The target is a tetratricopeptide repeat protein from Lysobacter.

Target sequence: MTNYYLRQQLDSAIEEINSGSCSVAKGILEPLIRLLVPEAIYLYSTFSVADSESDADFEMRSVSLLNDAAMLGYAPAMYALGTHYESGDVIDRDMNRAEILFSSAAAQGHMRSKFRYGLILLDDQRENSRDKAKSLIREAAEGGVEDAADFLKELEQ

Starting binder sequence: MRLYLEMNEAYNEAVKEAEEKLERGEIKPGEEYERQLSKDGKHKVKVRFSENKKSAIVRISFEE

Computed backbone of the complex, before any changes:
Amino acid sequence: MTNYYLRQQLDSAIEEINSGSCSVAKGILEPLIRLLVPEAIYLYSTFSVADSESDADFEMRSVSLLNDAAMLGYAPAMYALGTHYESGDVIDRDMNRAEILFSSAAAQGHMRSKFRYGLILLDDQRENSRDKAKSLIREAAEGGVEDAADFLKELEQ
Amino acid sequence: MRLYLEMNEAYNEAVKEAEEKLERGEIKPGEEYERQLSKDGKHKVKVRFSENKKSAIVRISFEE
């Protein structure tokens, strides 16, 4: 399976989701998930066939799929999993793992992860982390993260 | 980032609506917000915030 064919299948699945044809999108994604395509795993992590599982079973499966995609190096999944470690909702809270996930996604250019990582560094009283945190938050704001831009306005006061 | 614009757009819009409702007190953490994606009610986006509001569970519920 070539990278060109793979991109076409992923784009088709995204089009079907946006048009409300999630069952068709599921059919496209399932073979790709079996091939461990991280983007397909990420897209599927929100999918639930109505009445097929309990809320708790869905939530555990969803976070497990995010973990699978994140361990394969997919930055949006790293970000999403990081937020779950930050909240401690479905999985036990672990700020060390959240920081690692956000910093890894930020290194790939993921802008919301730059913002979350910057916020962790500001809250952390580690030596010399304030300048790095401000740089990350500024990069996120320049990259279109509105929350980061709003946060910078408050810092300038 | 842009590879998921339309899926991310649908996901982000539902989360943004839910966040606004949470801020206005119309929903609480742990409470499920539901948005219809289709007029026939067969496709829904469901959003639930964590207690500390640091994360959300987003669920696209659909009929095959």

Every structure and every effect on binding described here is a computational prediction, not a measurement.

## Design 1: A56I

Binder Ala56 lies in the third strand and only grazes target His84. In this binder, A56I is predicted to reduce binding sharply. The variant cannot be placed on the target with confidence. A larger, branched side chain may disturb the strand, but the contacts do not establish a cause. The starting sequence remains the parent, the best design so far, on which the next replacements are made.

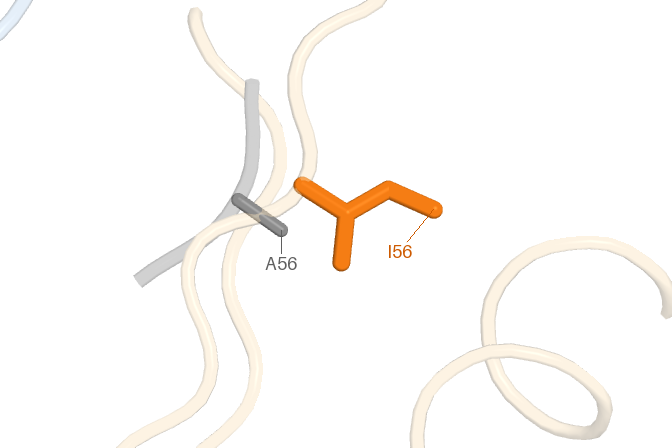
A56I laid onto the parent's pose, with the old side chain gray and the new one orange; target residues, blue in these close-ups, are too distant to appear here. Only one of the repeated predictions is pictured each time, with dashes for its possible hydrogen bonds; the description keeps to bonds found in a majority of the models.

## Design 2: N8S/H43N

Binder Asn8, in a loop, has no steady target contact, while His43, in the second strand, hydrogen-bonds to the backbone of target Gly20. Binding is evaluated for N8S/H43N, and the pair is predicted to help. Ser8 packs against target Ile17 and hydrogen-bonds to Asn18. Binder Asn43 rests against target Gly20 and Cys22, bonding to the backbone of each. Compact polar groups probably fit this surface more closely, although neither replacement can be credited alone. This design becomes the parent.

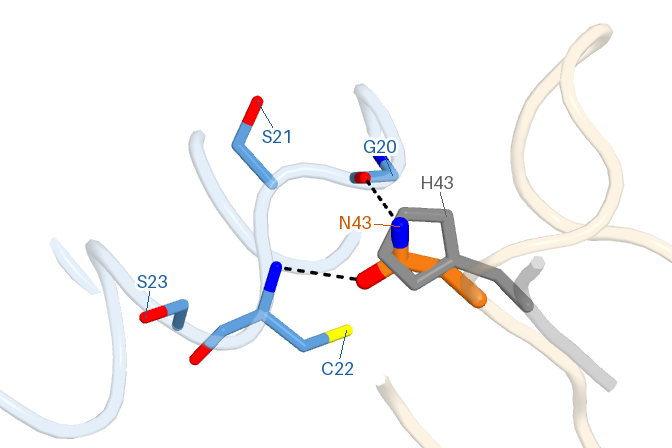
H43N beside target Gly20, Ser21, Cys22 and Ser23.

## Design 3: S8K/S50R

Binder Ser8 contacts target Ile17 and Asn18, and the binder's loop residue Ser50 lies against target Asp89. The sequence containing S8K/S50R is predicted to bind much more loosely. The pose shifts, and Lys8 only brushes target Asn18. Arg50 forms salt bridges with target Glu59 and Asp89, but binder Arg48 gives up Glu59 and pairs with Asp55. The arginines may compete for one acidic patch, or the lysine may fit poorly. Neither replacement is kept.

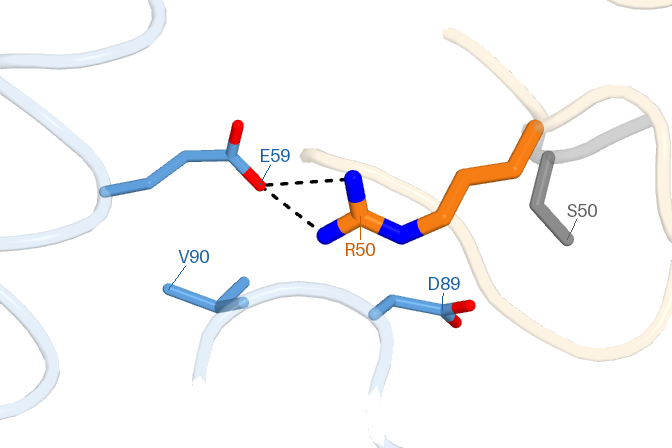
S50R near target Glu59, Asp89 and Val90, with the old binder laid onto the new pose.

## Design 4: M7L

The binder's loop residue Met7 packs against target Tyr42, Leu43 and Thr46. In this binder, M7L does not appreciably alter predicted binding. Leucine touches the same residues, which suggests that this largely nonpolar patch accepts either hydrophobic side chain. The parent keeps Met7.

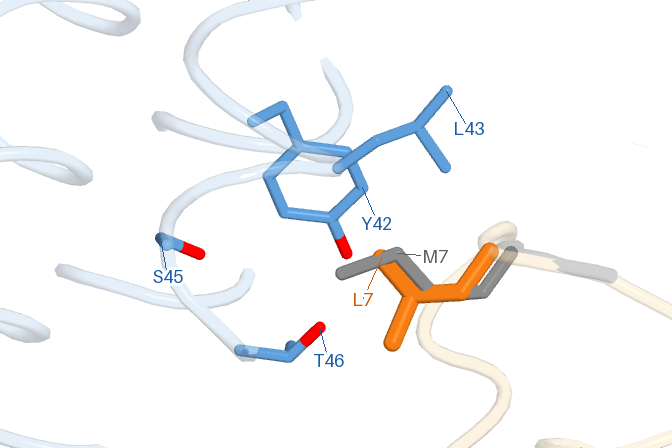
M7L with target Tyr42, Leu43, Ser45 and Thr46.

## Design 5: E6H/I60A

Binder Glu6, in a loop, packs on target Pro76 and hydrogen-bonds to His110. Binder Ile60, in the third strand, touches target Cys22, Thr46 and Phe47 and pairs its backbone with Thr46 and Ser48. When evaluated, E6H/I60A neither helps nor hurts predicted binding. His6 has no steady partner, while Ala60 retains the backbone pairing and the contact with target Phe47. The main chain at position 60 seems to matter more than side-chain bulk. The parent stands.

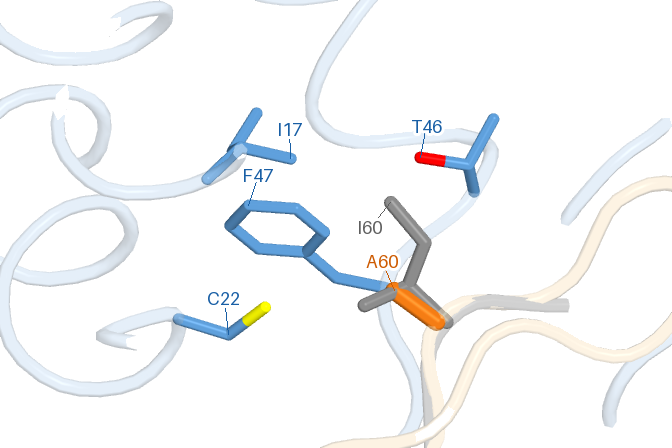
I60A with target Ile17, Cys22, Thr46 and Phe47.

## Design 6: Y11S

Tyr11, in the binder's first helix, packs against target Thr46. The sequence containing Y11S is predicted to bind more tightly. Ser11 itself makes no steady contact. Elsewhere, binder Val58 meets target Thr46, Leu5 packs on target Ala80, and Glu9 takes up a hydrogen bond to target Asn18 as Ser8 loses its own. Binder Met7 also leaves target Leu43. Removing the bulky ring probably lets neighboring segments settle more favorably. This design becomes the parent, carrying N8S/Y11S/H43N.

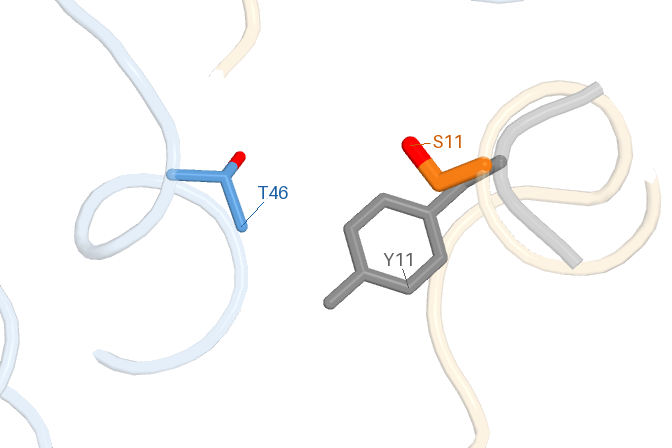
Y11S near target Thr46.

## Design 7: R59F

Arg59, in the binder's third strand, forms a salt bridge with target Asp55, hydrogen-bonds to Ser48 and packs against Ser48 and Phe58. In this binder, R59F is predicted to reduce binding greatly. No reliable pose emerges. Phenylalanine offers a nonpolar surface but nothing to pair with the target's aspartate, a likely reason for the loss. Arg59 stays.

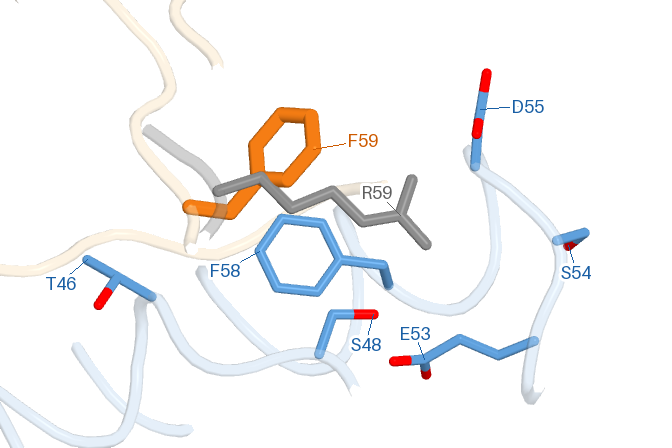
R59F laid onto the parent's pose, near target Ser48, Asp55 and Phe58.

## Design 8: F62Y

Binder Phe62, farther along the same strand, packs among target Cys22, Ser23, Lys26, Phe47, Ser48 and Val49, and its backbone pairs with Ser48 and Ala50. Evaluation of F62Y predicts neither a benefit nor a cost to binding. Tyrosine preserves all these contacts, so the site apparently accommodates the ring with or without a hydroxyl. The parent keeps Phe62.

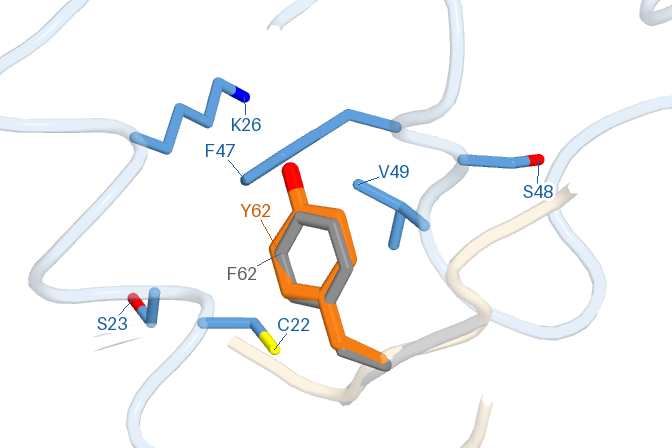
F62Y among target Cys22, Ser23, Lys26, Phe47, Ser48 and Val49.

## Design 9: L5Y

The binder's loop residue Leu5 packs on target Tyr79 and Ala80, and its backbone hydrogen-bonds to Tyr42. The sequence containing L5Y is expected to bind about as tightly as the parent. Tyr5 keeps these interactions and reaches target Thr83, adding packing and a hydrogen bond. The new bond may do little more than replace one with water. Leu5 is retained.

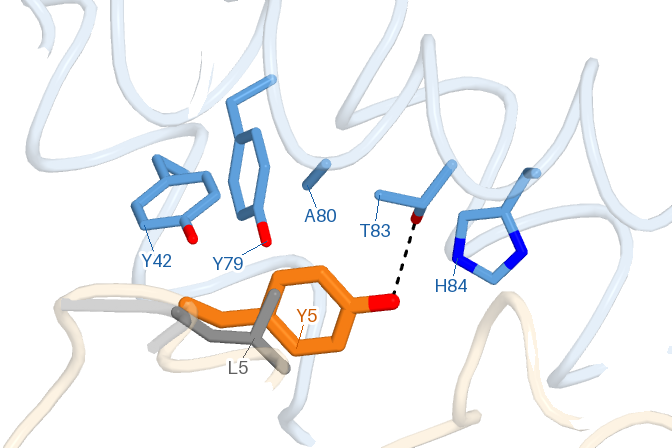
L5Y with target Tyr42, Tyr79, Ala80, Thr83 and His84.

## Design 10: R59N

Binder Arg59, which contacts target Ser48, Asp55 and Phe58, now becomes asparagine. In this binder, R59N causes a large drop in predicted binding. The complex has no dependable pose. Asparagine can form hydrogen bonds, but it is short and neutral, so polarity alone appears insufficient here. The parent is unchanged.

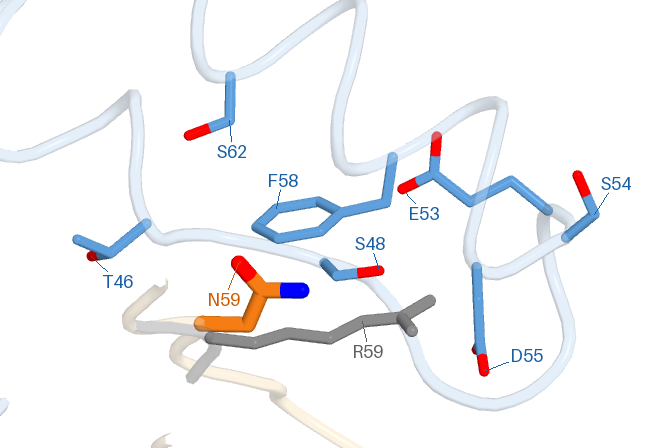
R59N laid onto the parent's pose, near target Ser48, Asp55 and Phe58.

## Design 11: L5K/I60R

Binder Leu5 rests on target Tyr79 and Ala80, and binder Ile60 on target Cys22, Thr46 and Phe47. Binding is evaluated for L5K/I60R, which is predicted to hurt it severely. Arg60 preserves the old contacts and adds target Ile17. Lys5, however, leaves its site and only skims target Arg112 and Glu146, while binder Met1, Leu3 and Tyr4 also lose contacts. This points to a charge at position 5 dislodging the N-terminal segment, though Arg60 may contribute. Both replacements are discarded.

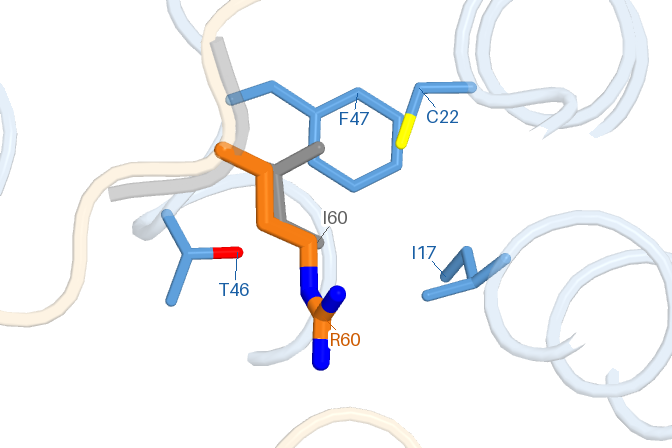
I60R with target Ile17, Cys22, Thr46 and Phe47.

## Design 12: S8I/R48K

Binder Ser8 touches target Ile17, and Arg48, in the binder's second strand, forms salt bridges with target Glu59 and Asp89. The sequence containing S8I/R48K is predicted to bind more loosely. Ile8 packs on target Ile14 and Ile17, but neighboring Glu9 loses its hydrogen bonds to target Asn18. Lys48 pairs only with target Glu59. The extra nonpolar packing apparently fails to make up for the lost polar contacts. The parent stands.

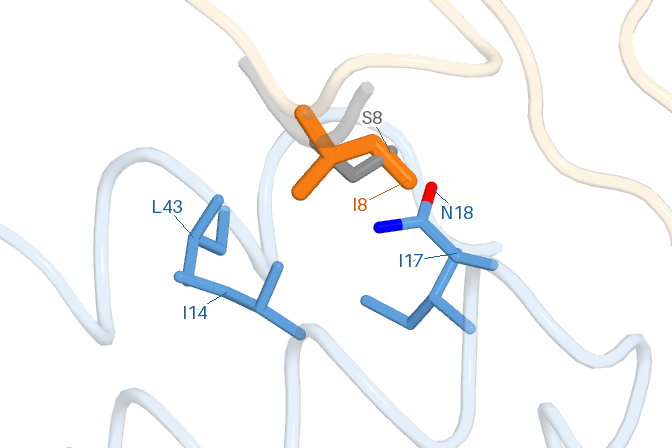
S8I with target Ile14, Ile17, Asn18 and Leu43.

## Design 13: R59N/E64R

Binder Arg59 pairs with target Asp55, while the terminal Glu64 forms a salt bridge with target Lys26 and packs on Val49. In this binder, R59N/E64R is predicted to reduce binding drastically. The variant finds no trustworthy pose. Arg64 would put a positive charge near the target's lysine, but R59N alone has a similar effect, so the role of E64R cannot be judged. Neither is carried forward.

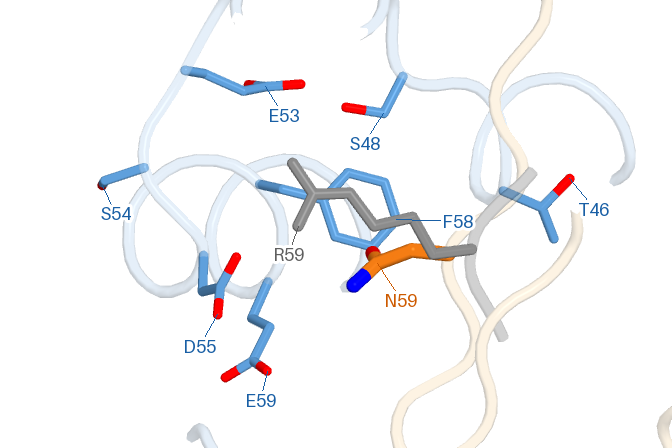
R59N from this pair, laid onto the parent's pose near target Ser48, Asp55, Phe58 and Glu59.

## Design 14: R59K

Lysine now replaces binder Arg59, the partner of target Ser48, Asp55 and Phe58. On evaluation, R59K neither helps nor hurts predicted binding. Lys59 loses the hydrogen bond to target Ser48 but keeps the packing and the salt bridge. Set beside phenylalanine and asparagine, this result suggests that the position needs a long, positively charged side chain. The parent keeps arginine.

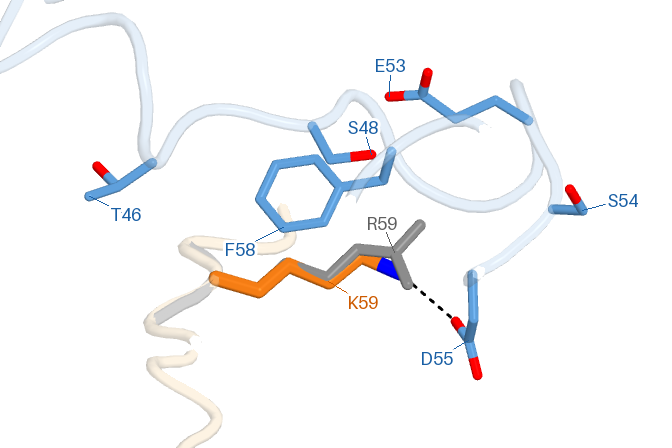
R59K with target Ser48, Asp55 and Phe58.

## Design 15: Y4K/K54R

Both positions lie in binder loops. Tyr4 packs on target Arg112, while Lys54 forms a salt bridge with target Glu86 and a backbone hydrogen bond to Arg116. The sequence containing Y4K/K54R is predicted to bind with essentially unchanged tightness. Lys4 still lies against target Arg112 despite their like charges, perhaps because water screens them. Arg54 keeps the salt bridge and touches target Ser87, but loses the bond to Arg116. Neither replacement is adopted.

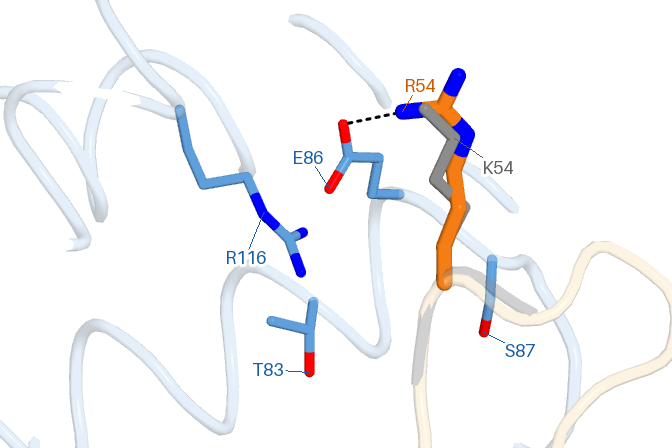
K54R with target Thr83, Glu86, Ser87 and Arg116.

## Design 16: E20K/R48K

Glu20, in the binder's first helix, has no steady target contact, whereas binder Arg48 bridges target Glu59 and Asp89. In this binder, E20K/R48K leaves predicted binding about the same. Lys20 also stays clear of the target. Lys48 pairs only with target Glu59, and the backbone of binder Glu51 picks up Asp89. Lysine thus seems adequate at position 48, which makes S8I the likelier cause of the loss in design 12. The parent is retained.

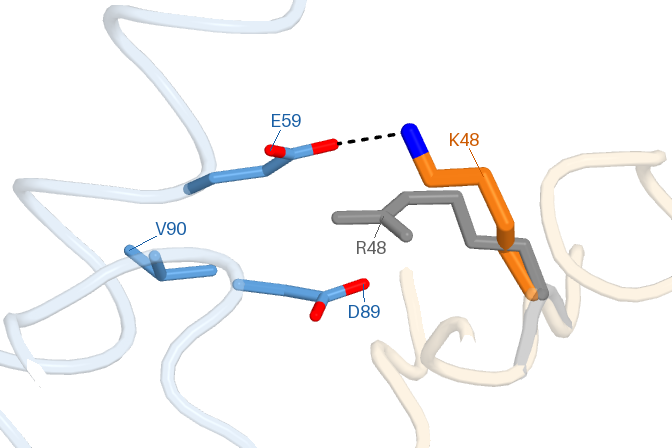
R48K with target Glu59, Asp89 and Val90.

## Design 17: M1F

Met1, at the binder's N-terminus, packs against target Phe115, Arg116 and Leu119. Binding is evaluated for M1F, with no predicted gain or loss. Phe1 misses target Phe115 but still covers Arg116 and Leu119, suggesting that either large hydrophobic residue serves. Met1 stays.

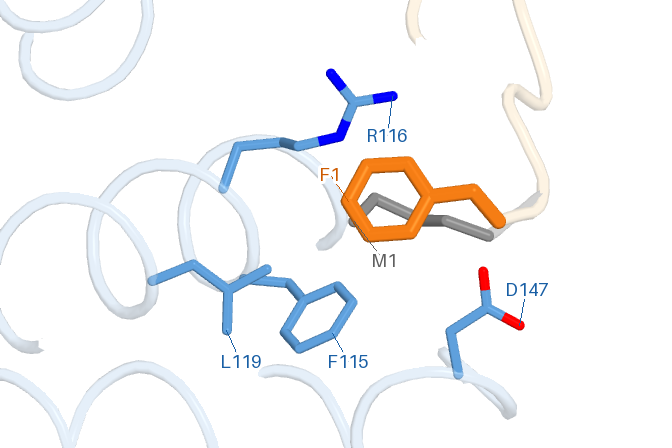
M1F with target Phe115, Arg116, Leu119 and Asp147.

## Design 18: M1A/F62A

Binder Met1 lies on target Phe115, Arg116 and Leu119, and binder Phe62 occupies the site between target Cys22, Lys26 and Phe47. The sequence containing M1A/F62A is predicted to bind far more loosely. Both alanines make only glancing contacts, and position 62 loses its backbone pairing with target Ser48 and Ala50. A methyl group is probably too small to anchor these ends of the interface, though the loss cannot be divided between them. Both replacements are discarded.

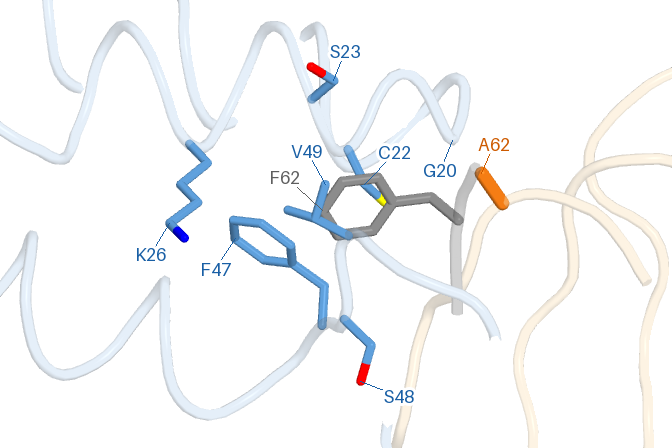
F62A with target Cys22, Ser23, Lys26, Phe47, Ser48 and Val49.

## Design 19: K54L

Binder Lys54 packs on target Glu86 and forms a salt bridge with it, while its backbone bonds to Arg116. In this binder, K54L does not noticeably alter predicted binding. Leu54 loses those polar interactions but packs on target Glu86 and Ser87, and the backbone of binder Ala56 gains a hydrogen bond to target His84. This salt bridge, unlike the one at position 59, appears dispensable. The parent stands.

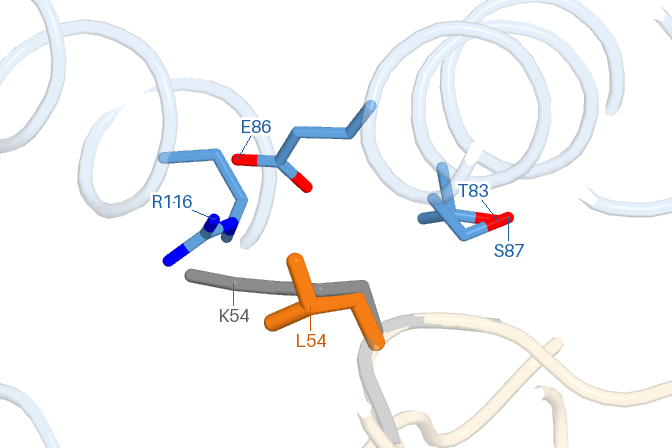
K54L with target Thr83, Glu86, Ser87 and Arg116.

## The resulting binder

The best design overall is design 6, which carries N8S/Y11S/H43N. Its modelled interface is confident, and it is predicted to bind far better than the starting sequence.

Final binder sequence: MRLYLEMSEASNEAVKEAEEKLERGEIKPGEEYERQLSKDGKNKVKVRFSENKKSAIVRISFEE

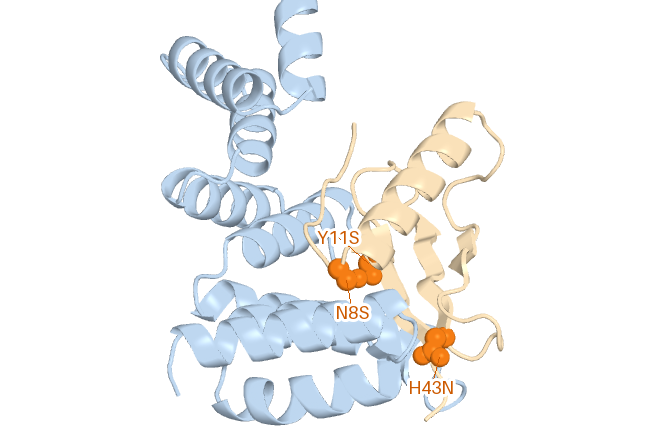
The final complex, with the target pale blue, the binder pale orange and the side chains that differ from the start shown as orange spheres.

## What the target wants

The predictions favor a binder strand that pairs with the backbone of target Thr46, Ser48 and Ala50 through positions 60 and 62. On this strand, position 59 needs arginine or lysine facing target Asp55, and an aromatic ring suits position 62, against target Cys22, Lys26 and Phe47. Position 60 tolerates alanine. On the neighboring strand, either arginine or lysine at position 48 serves the acidic patch at target Glu59.

Along the binder's N-terminal segment, the models favor large hydrophobic or aromatic residues at positions 1, 5 and 7, facing target Leu119, Tyr79 and Tyr42 respectively. They also favor serine at position 11, and serine at 8 together with asparagine at 43, which bonds to the backbone of target Gly20 and Cys22. Binder positions 4, 6, 20 and 54 appear more permissive.

The clearest things to avoid are isoleucine at binder position 56 and a neutral residue at 59. Evidence from paired replacements also argues against bulk at position 8, a second arginine at 50, positive charges at 5 and 60 together, and trimming both 1 and 62 to alanine.